Student: This site on a YlxR family protein from Mycoplasmatota mixes charged side chains, greasy patches and exposed backbone. How can an antibody Fv bury the grease without stranding the polar groups?

Target: MKNEINYTRKCIATNQIVPINQLVRFDFVRSTNTVTLDLQKDKKGRGAYFIPATKNWELICKSRALNRTFKANISKETYEELFKQLQEVLHEQEK

Starting Fv: VH: QVQLQESGPGLVKPSETLSLTCTVSGFLFDINYWSWIRQPPGKGLEWIGYISPSGKTKFHSPLKSRVTISVDTSKNQFSLKLSSVTAADTAVYYCAKLFVILINPNLVVFLLDYWGQGTLVTVSS VL: DIQMTQSPSSLSASVGDRVTITCRASENINGRLAWYQQKQGKAPKLLLYAVSYLEDGVPSRFSGSGSGTDYTLTISSLQPEDFATYFCQHASSSSNTFGQGTKLEIK

Tutor: Every structure and binding outcome here is a prediction, and none is measured. Numbering is sequential along each chain, and residues without VH or VL belong to the target. Initially, CDR-H1 lies against E58, K62 and F83 and reaches H91, while CDR-H3 follows P52 to K55 and covers L90. Each candidate is compared with the parent sequence, the best so far.

Student: In VH, do F to A at position 27, L to E at 28 and I to R at 31 improve predicted binding?

Tutor: No, predicted binding is far worse, with no reliable pose. All three original residues pack against E58, and VH I31 also touches W57 and F83. Trading that nonpolar cover for a stub and two charges probably hurts, though the replacements can't be judged separately.

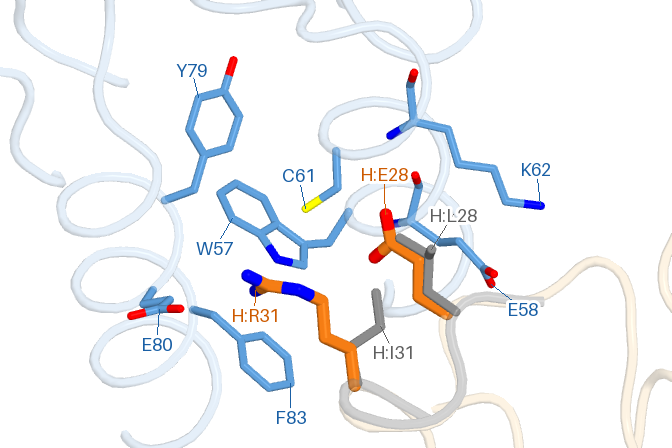
VH I to R at 31 and L to E at 28, overlaid on the parent's pose near W57, E58, K62 and F83, with old side chains gray, new ones orange and target residues blue. Each close-up shows one of several predicted models, with close polar atoms joined by dashes; the description keeps to bonds found in a majority of the models.

Student: What happens with VH F to D at position 27, VH F to S at 99 and VL S to H at 93?

Tutor: Predicted binding gets much weaker, and the complex is uncertain. VH F27 rests on E58, which might repel an aspartate. VH F99 covers A53 and K55, while VL S93 only grazes E94. Any of the three could contribute.

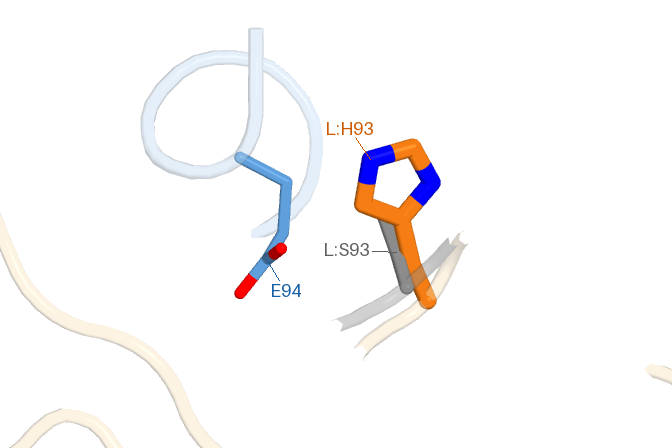
VL S to H at 93, beside E94.

Student: True or false: with VH I to M at position 31 and Y to S at 33, modelled binding is less tight.

Tutor: True, far less tight in the model, which finds no convincing placement. VH Y33 packs on H91 and hydrogen-bonds to it, a reach serine probably lacks. Methionine stays nonpolar but is floppier than the isoleucine against W57 and F83, so either could matter.

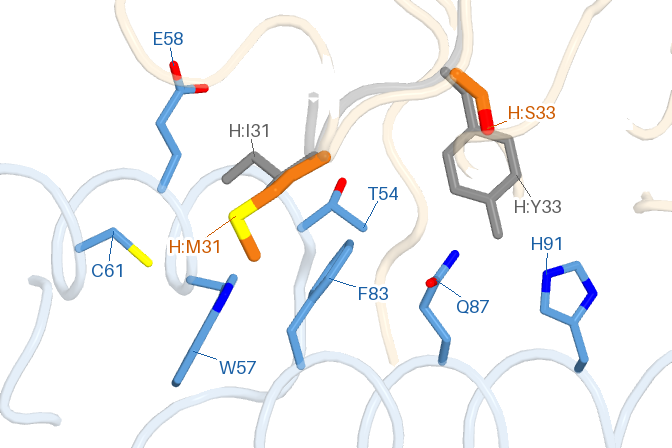
VH I to M at 31 and Y to S at 33, overlaid on the parent's pose near W57, F83 and H91.

Student: Does VH L to T at position 28 reduce predicted affinity?

Tutor: Yes, predicted affinity falls sharply, leaving no dependable pose. VH L28 bonds to E58 through its backbone and packs on E58 and K62. Threonine has the same backbone groups, so I infer that leucine's shape matters, covering the hydrocarbon stems of those charged residues.

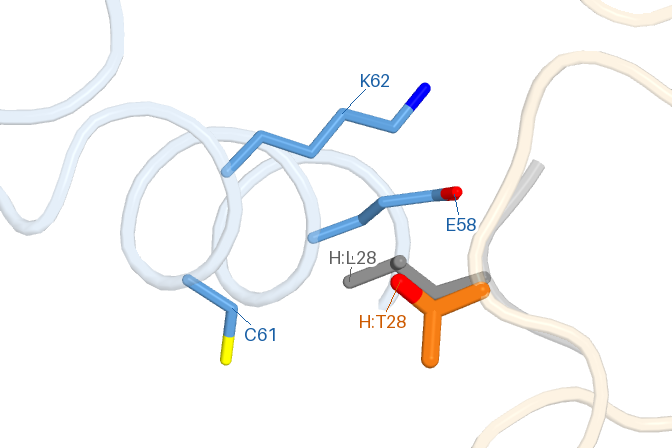
VH L to T at 28, overlaid on the parent's pose near E58, C61 and K62.

Student: With VH N to L at position 32, is modelled binding tightened or loosened?

Tutor: Greatly loosened, by the look of the prediction, and the docking is unsettled. VH N32 hydrogen-bonds to E58. Leucine is similar in size but has no side-chain donor, probably leaving the carboxylate covered without that partner.

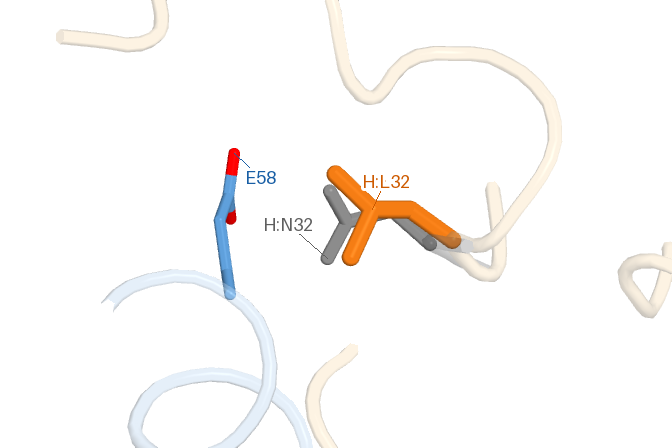
VH N to L at 32, overlaid on the parent's pose beside E58.

Student: Do VH L to F at position 28 and K to N at 97 make predicted binding better?

Tutor: No, it is predicted to be far worse, without a trustworthy pose. A rigid ring may fit poorly where leucine meets E58 and K62. VH K97 merely brushes K55, but could support its own loop, so the cause stays open.

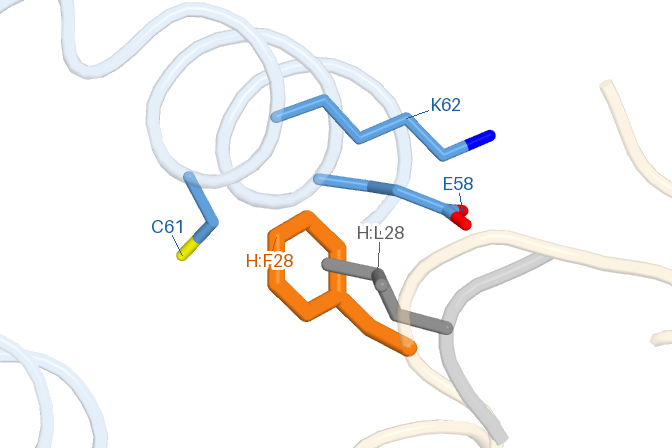
VH L to F at 28, overlaid on the parent's pose near E58, C61 and K62.

Student: What happens if we go with VH V to I at position 100?

Tutor: Predicted binding improves, and this becomes the parent sequence. Isoleucine keeps valine's backbone hydrogen bonds to T54 and its packing on T54 and L90. Its extra carbon plausibly fills that space better while preserving the branch beside the backbone. VH D113 also gains a salt bridge with K55.

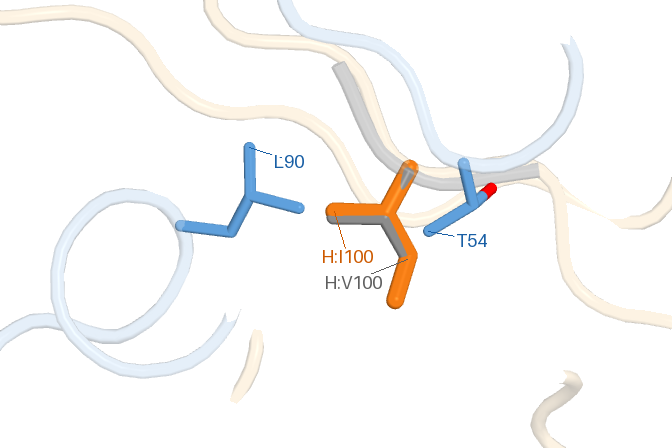
VH V to I at 100, with T54 and L90.

Student: True or false: VH P to Q at position 53, F to T at 99 and V to F at 108 weaken predicted binding.

Tutor: True, predicted binding is much weaker, and no clear pose emerges. In the parent, VH P53 rests on F83, VH F99 on K55 and VH V108 on L90. The first two turn polar and the last grows bulky, so lost packing and crowding are both plausible.

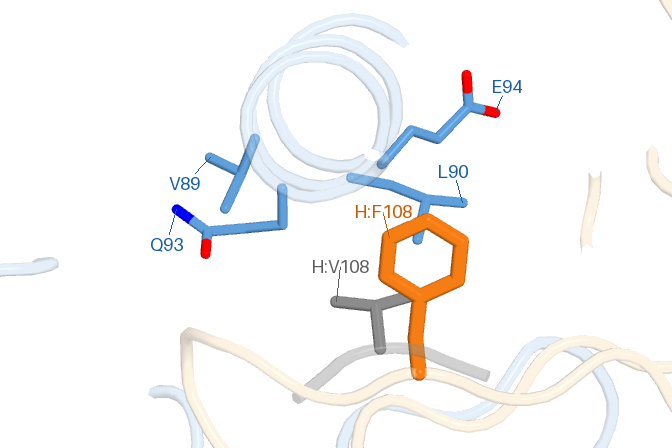
VH V to F at 108, near V89, L90, Q93 and E94.

Student: Do VH S to D at position 54, L to F at 102 and V to D at 108 reduce computed affinity?

Tutor: Yes, computed affinity drops steeply, and the placement is unreliable. VH S54 hardly reaches Q87, but VH L102 packs on P52 and pairs with its backbone, and VH V108 covers L90. A carboxylate against leucine seems costly, though the ring may also disturb the backbone pairing.

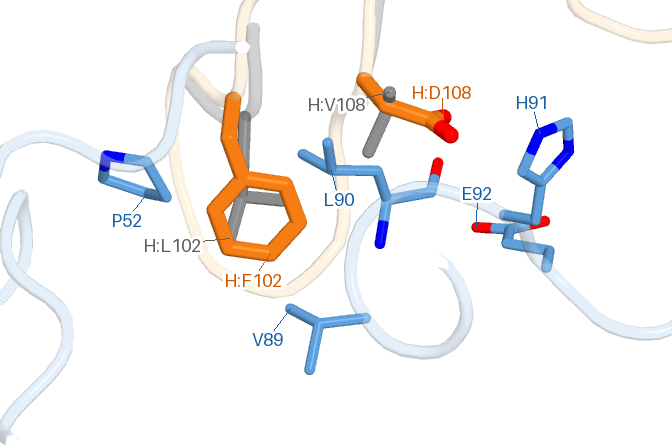
VH L to F at 102 and V to D at 108, overlaid on the parent's pose near P52, V89 and L90.

Student: With VH Y to L at position 33, is predicted binding tightened or loosened?

Tutor: Much looser, the prediction suggests, with no credible pose. VH Y33 hydrogen-bonds to H91 in this parent. Leucine and the earlier serine both lack its long, hydroxyl-tipped ring, which may provide reach or help shape the binding loops.

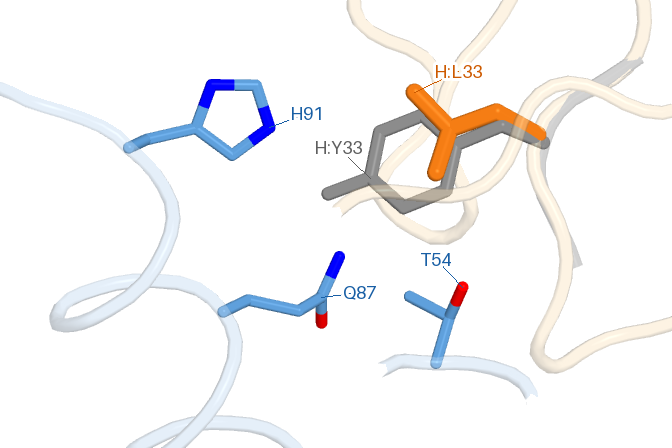
VH Y to L at 33, overlaid on the parent's pose near T54, Q87 and H91.

Student: Does VH D to S at position 30 help predicted binding?

Tutor: No, it is predicted to bind worse. The aspartate skims F83, and serine makes no lasting contact. Elsewhere, the VH D113 salt bridge to K55 goes, while the VH P105 backbone bonds to Q93. So faint a local contact doesn't explain the loss well.

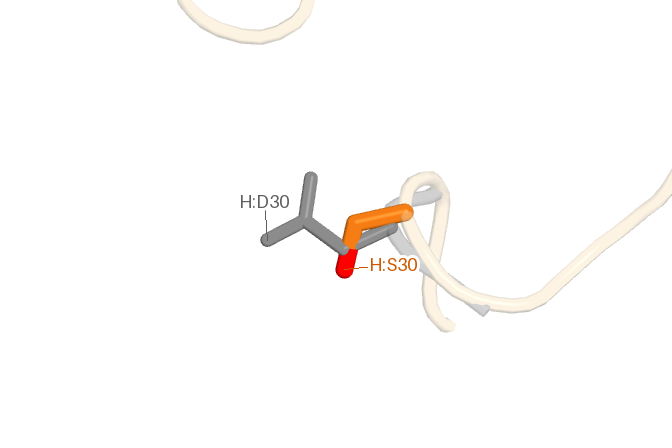
VH D to S at 30, with no target residue close enough to draw.

Student: What happens with VH D to E at position 30 and VL E to D at 55?

Tutor: Little; predicted binding is roughly unchanged, and the parent sequence stays. VH E30 still skims F83. The shorter VL D55 loses the salt bridge to K55, as does VH D113, while VL R32 gains one with E94. Those shifts may offset each other.

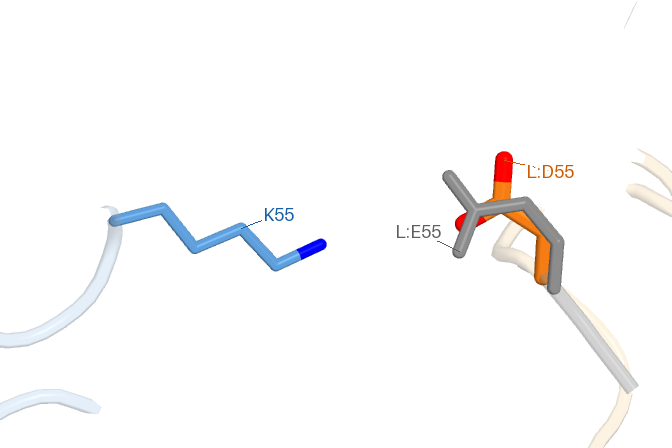
VL E to D at 55, beside K55.

Student: True or false: VH F to N at position 99 and F to Y at 110 give less tight modelled binding.

Tutor: False; modelled binding is tighter, and both replacements carry forward. VH N99 still packs on K55 and adds hydrogen bonds to T54 and the K55 backbone. VH Y110 grazes L90, as phenylalanine does. The VH D113 salt bridge and VH I100's packing on T54 drop out. An amide may suit this polar edge better than a ring, or the shorter serine and threonine, but none is tried alone.

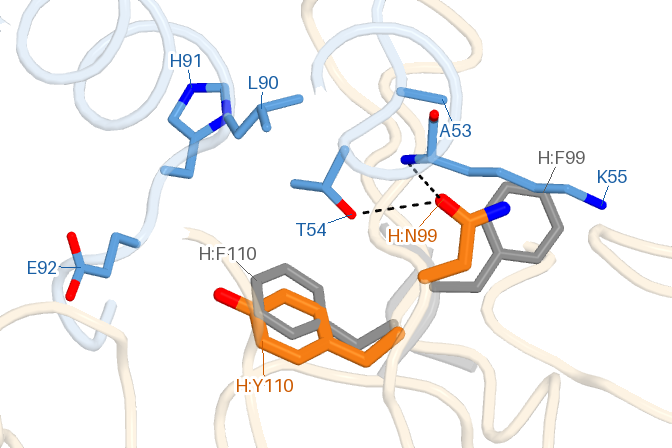
VH F to N at 99 and F to Y at 110, near T54, K55 and L90.

Student: Do VH L to I at position 98, P to L at 105 and N to L at 106 reduce predicted affinity?

Tutor: No, they raise predicted affinity, and all three join the parent sequence. Where proline has no stable contact, VH L105 packs on N21, Q22, L23 and P52. VH I98 stays at the fringe of T54, and VH L106 now brushes Q93. VH I100 regains its T54 packing, and VH L102 adds L90. The newly covered patch is a likely contributor, though no candidate isolates it.

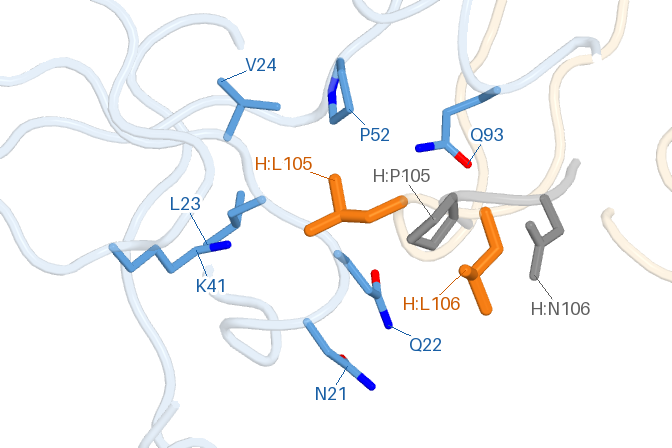
VH P to L at 105 and N to L at 106, near N21, Q22, L23, P52 and Q93.

Student: With VH F to L at position 27, is modelled binding tightened or loosened?

Tutor: Seemingly neither in the model, so phenylalanine stays. Leucine packs on E58 just as the ring does. Alongside the alanine and aspartate candidates, this suggests that nonpolar bulk matters here more than aromaticity.

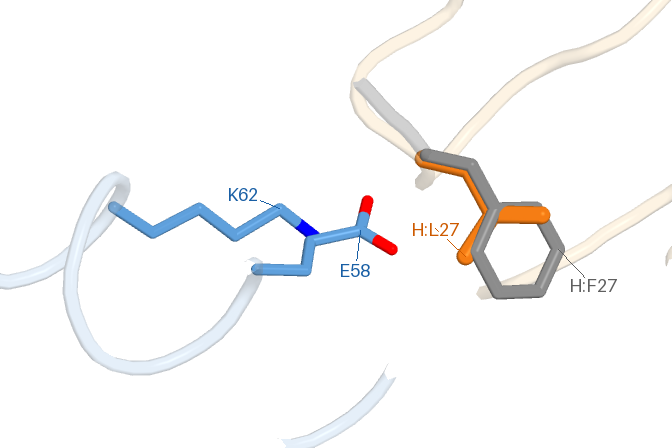
VH F to L at 27, with E58 and K62.

Student: Do VH G to I at position 26 and I to L at 100 improve predicted binding?

Tutor: No, predicted binding is worse. VH I26 packs on E58 but gives up glycine's backbone bond to K62. VH F27 gains contacts with E58, C61 and K62, yet VH L28 leaves K62, VH N32 loses its E58 bond and VH P53 leaves F83. VH L100 keeps the backbone bonds and L90 contact but stops packing on T54. A shifted CDR-H1 or the altered branching could be responsible.

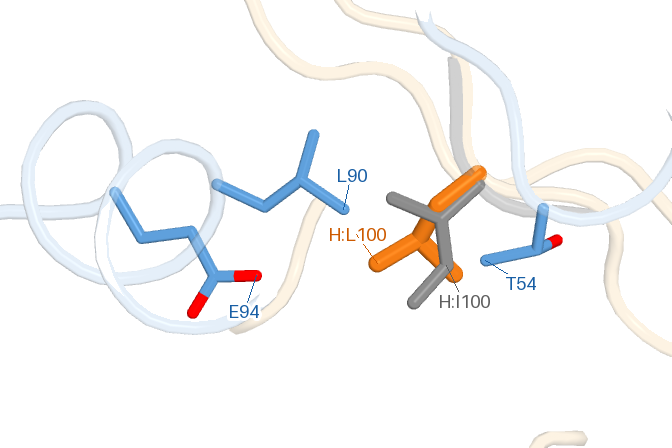
VH I to L at 100, near T54, L90 and E94.

Student: What happens with VH L to F at position 102, VH D to M at 113 and VL S to Q at 93?

Tutor: Predicted binding weakens greatly, and the pose is in doubt. VH L102 sits among P52, L90 and Q93, VL S93 now hydrogen-bonds to E94, and VH D113 only nears K55. Both candidates with phenylalanine at VH 102 fare badly, which suggests crowding, though each carries other replacements.

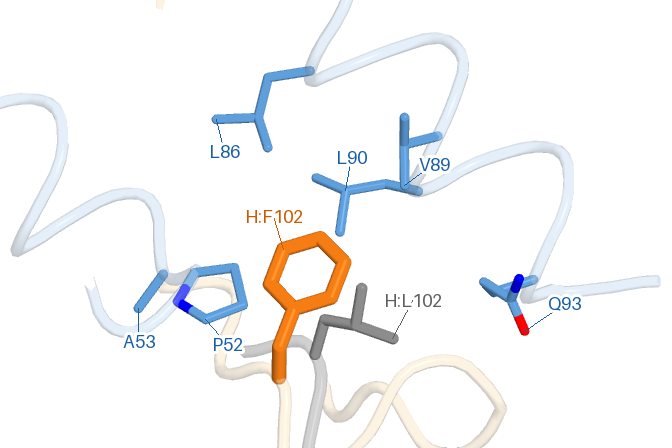
VH L to F at 102, overlaid on the parent's pose near P52, L90 and Q93.

Student: True or false: VH I to R at position 101 makes predicted binding less tight.

Tutor: True, predicted binding is far less tight, with no secure pose. VH I101 packs on A53, between two residues that pair with the target's backbone. A long, charged arginine probably suits that small nonpolar contact poorly.

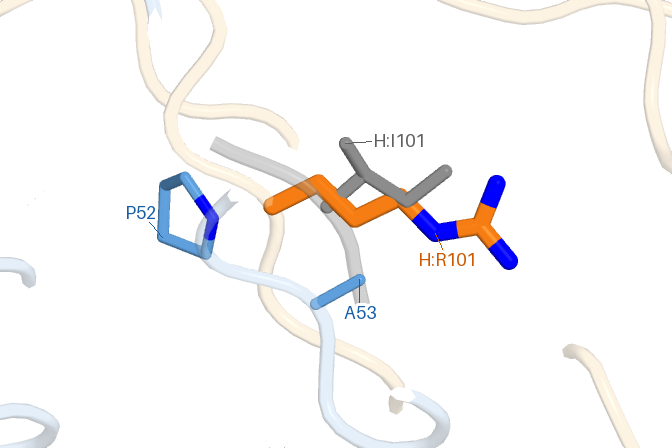
VH I to R at 101, overlaid on the parent's pose near P52 and A53.

Student: Which design comes out best, and what does this target want?

Tutor: The best carries VH I98, N99, I100, L105, L106 and Y110. It has a confident modelled interface and is predicted to bind far better than the start.

Final Fv: VH: QVQLQESGPGLVKPSETLSLTCTVSGFLFDINYWSWIRQPPGKGLEWIGYISPSGKTKFHSPLKSRVTISVDTSKNQFSLKLSSVTAADTAVYYCAKINIILINLLLVVYLLDYWGQGTLVTVSS VL: DIQMTQSPSSLSASVGDRVTITCRASENINGRLAWYQQKQGKAPKLLLYAVSYLEDGVPSRFSGSGSGTDYTLTISSLQPEDFATYFCQHASSSSNTFGQGTKLEIK

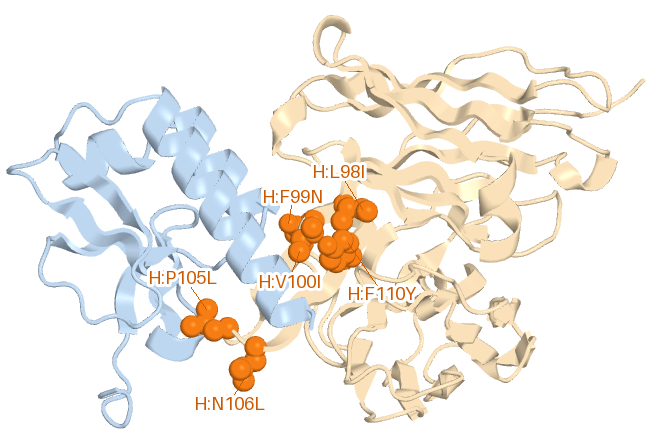
The whole final complex, with the target pale blue, the binder pale orange and side chains that differ from the start as orange spheres.

Tutor: In CDR-H1, the predictions favor nonpolar cover around E58, K62 and F83: phenylalanine or leucine at VH 27, leucine at 28 and isoleucine at 31. They also favor keeping VH G26 and the hydrogen-bonding VH N32. VH Y33 looks worth retaining, although its H91 contact is absent from the final model.

In CDR-H3, they favor backbone pairing with T54 and P52 through VH I100 and L102, with aliphatic side chains at VH 101, 105 and 108 covering A53, L23 and L90. Polar edges get hydrogen-bonding partners: VH N99 at T54 and K55, and VH Y110 and VL S93 at E94 in the final model.

They disfavor charges on the nonpolar contacts and leucine in place of VH N32 or Y33. Less certainly, since these occur only in combinations, they disfavor rings at VH 28, 102 and 108.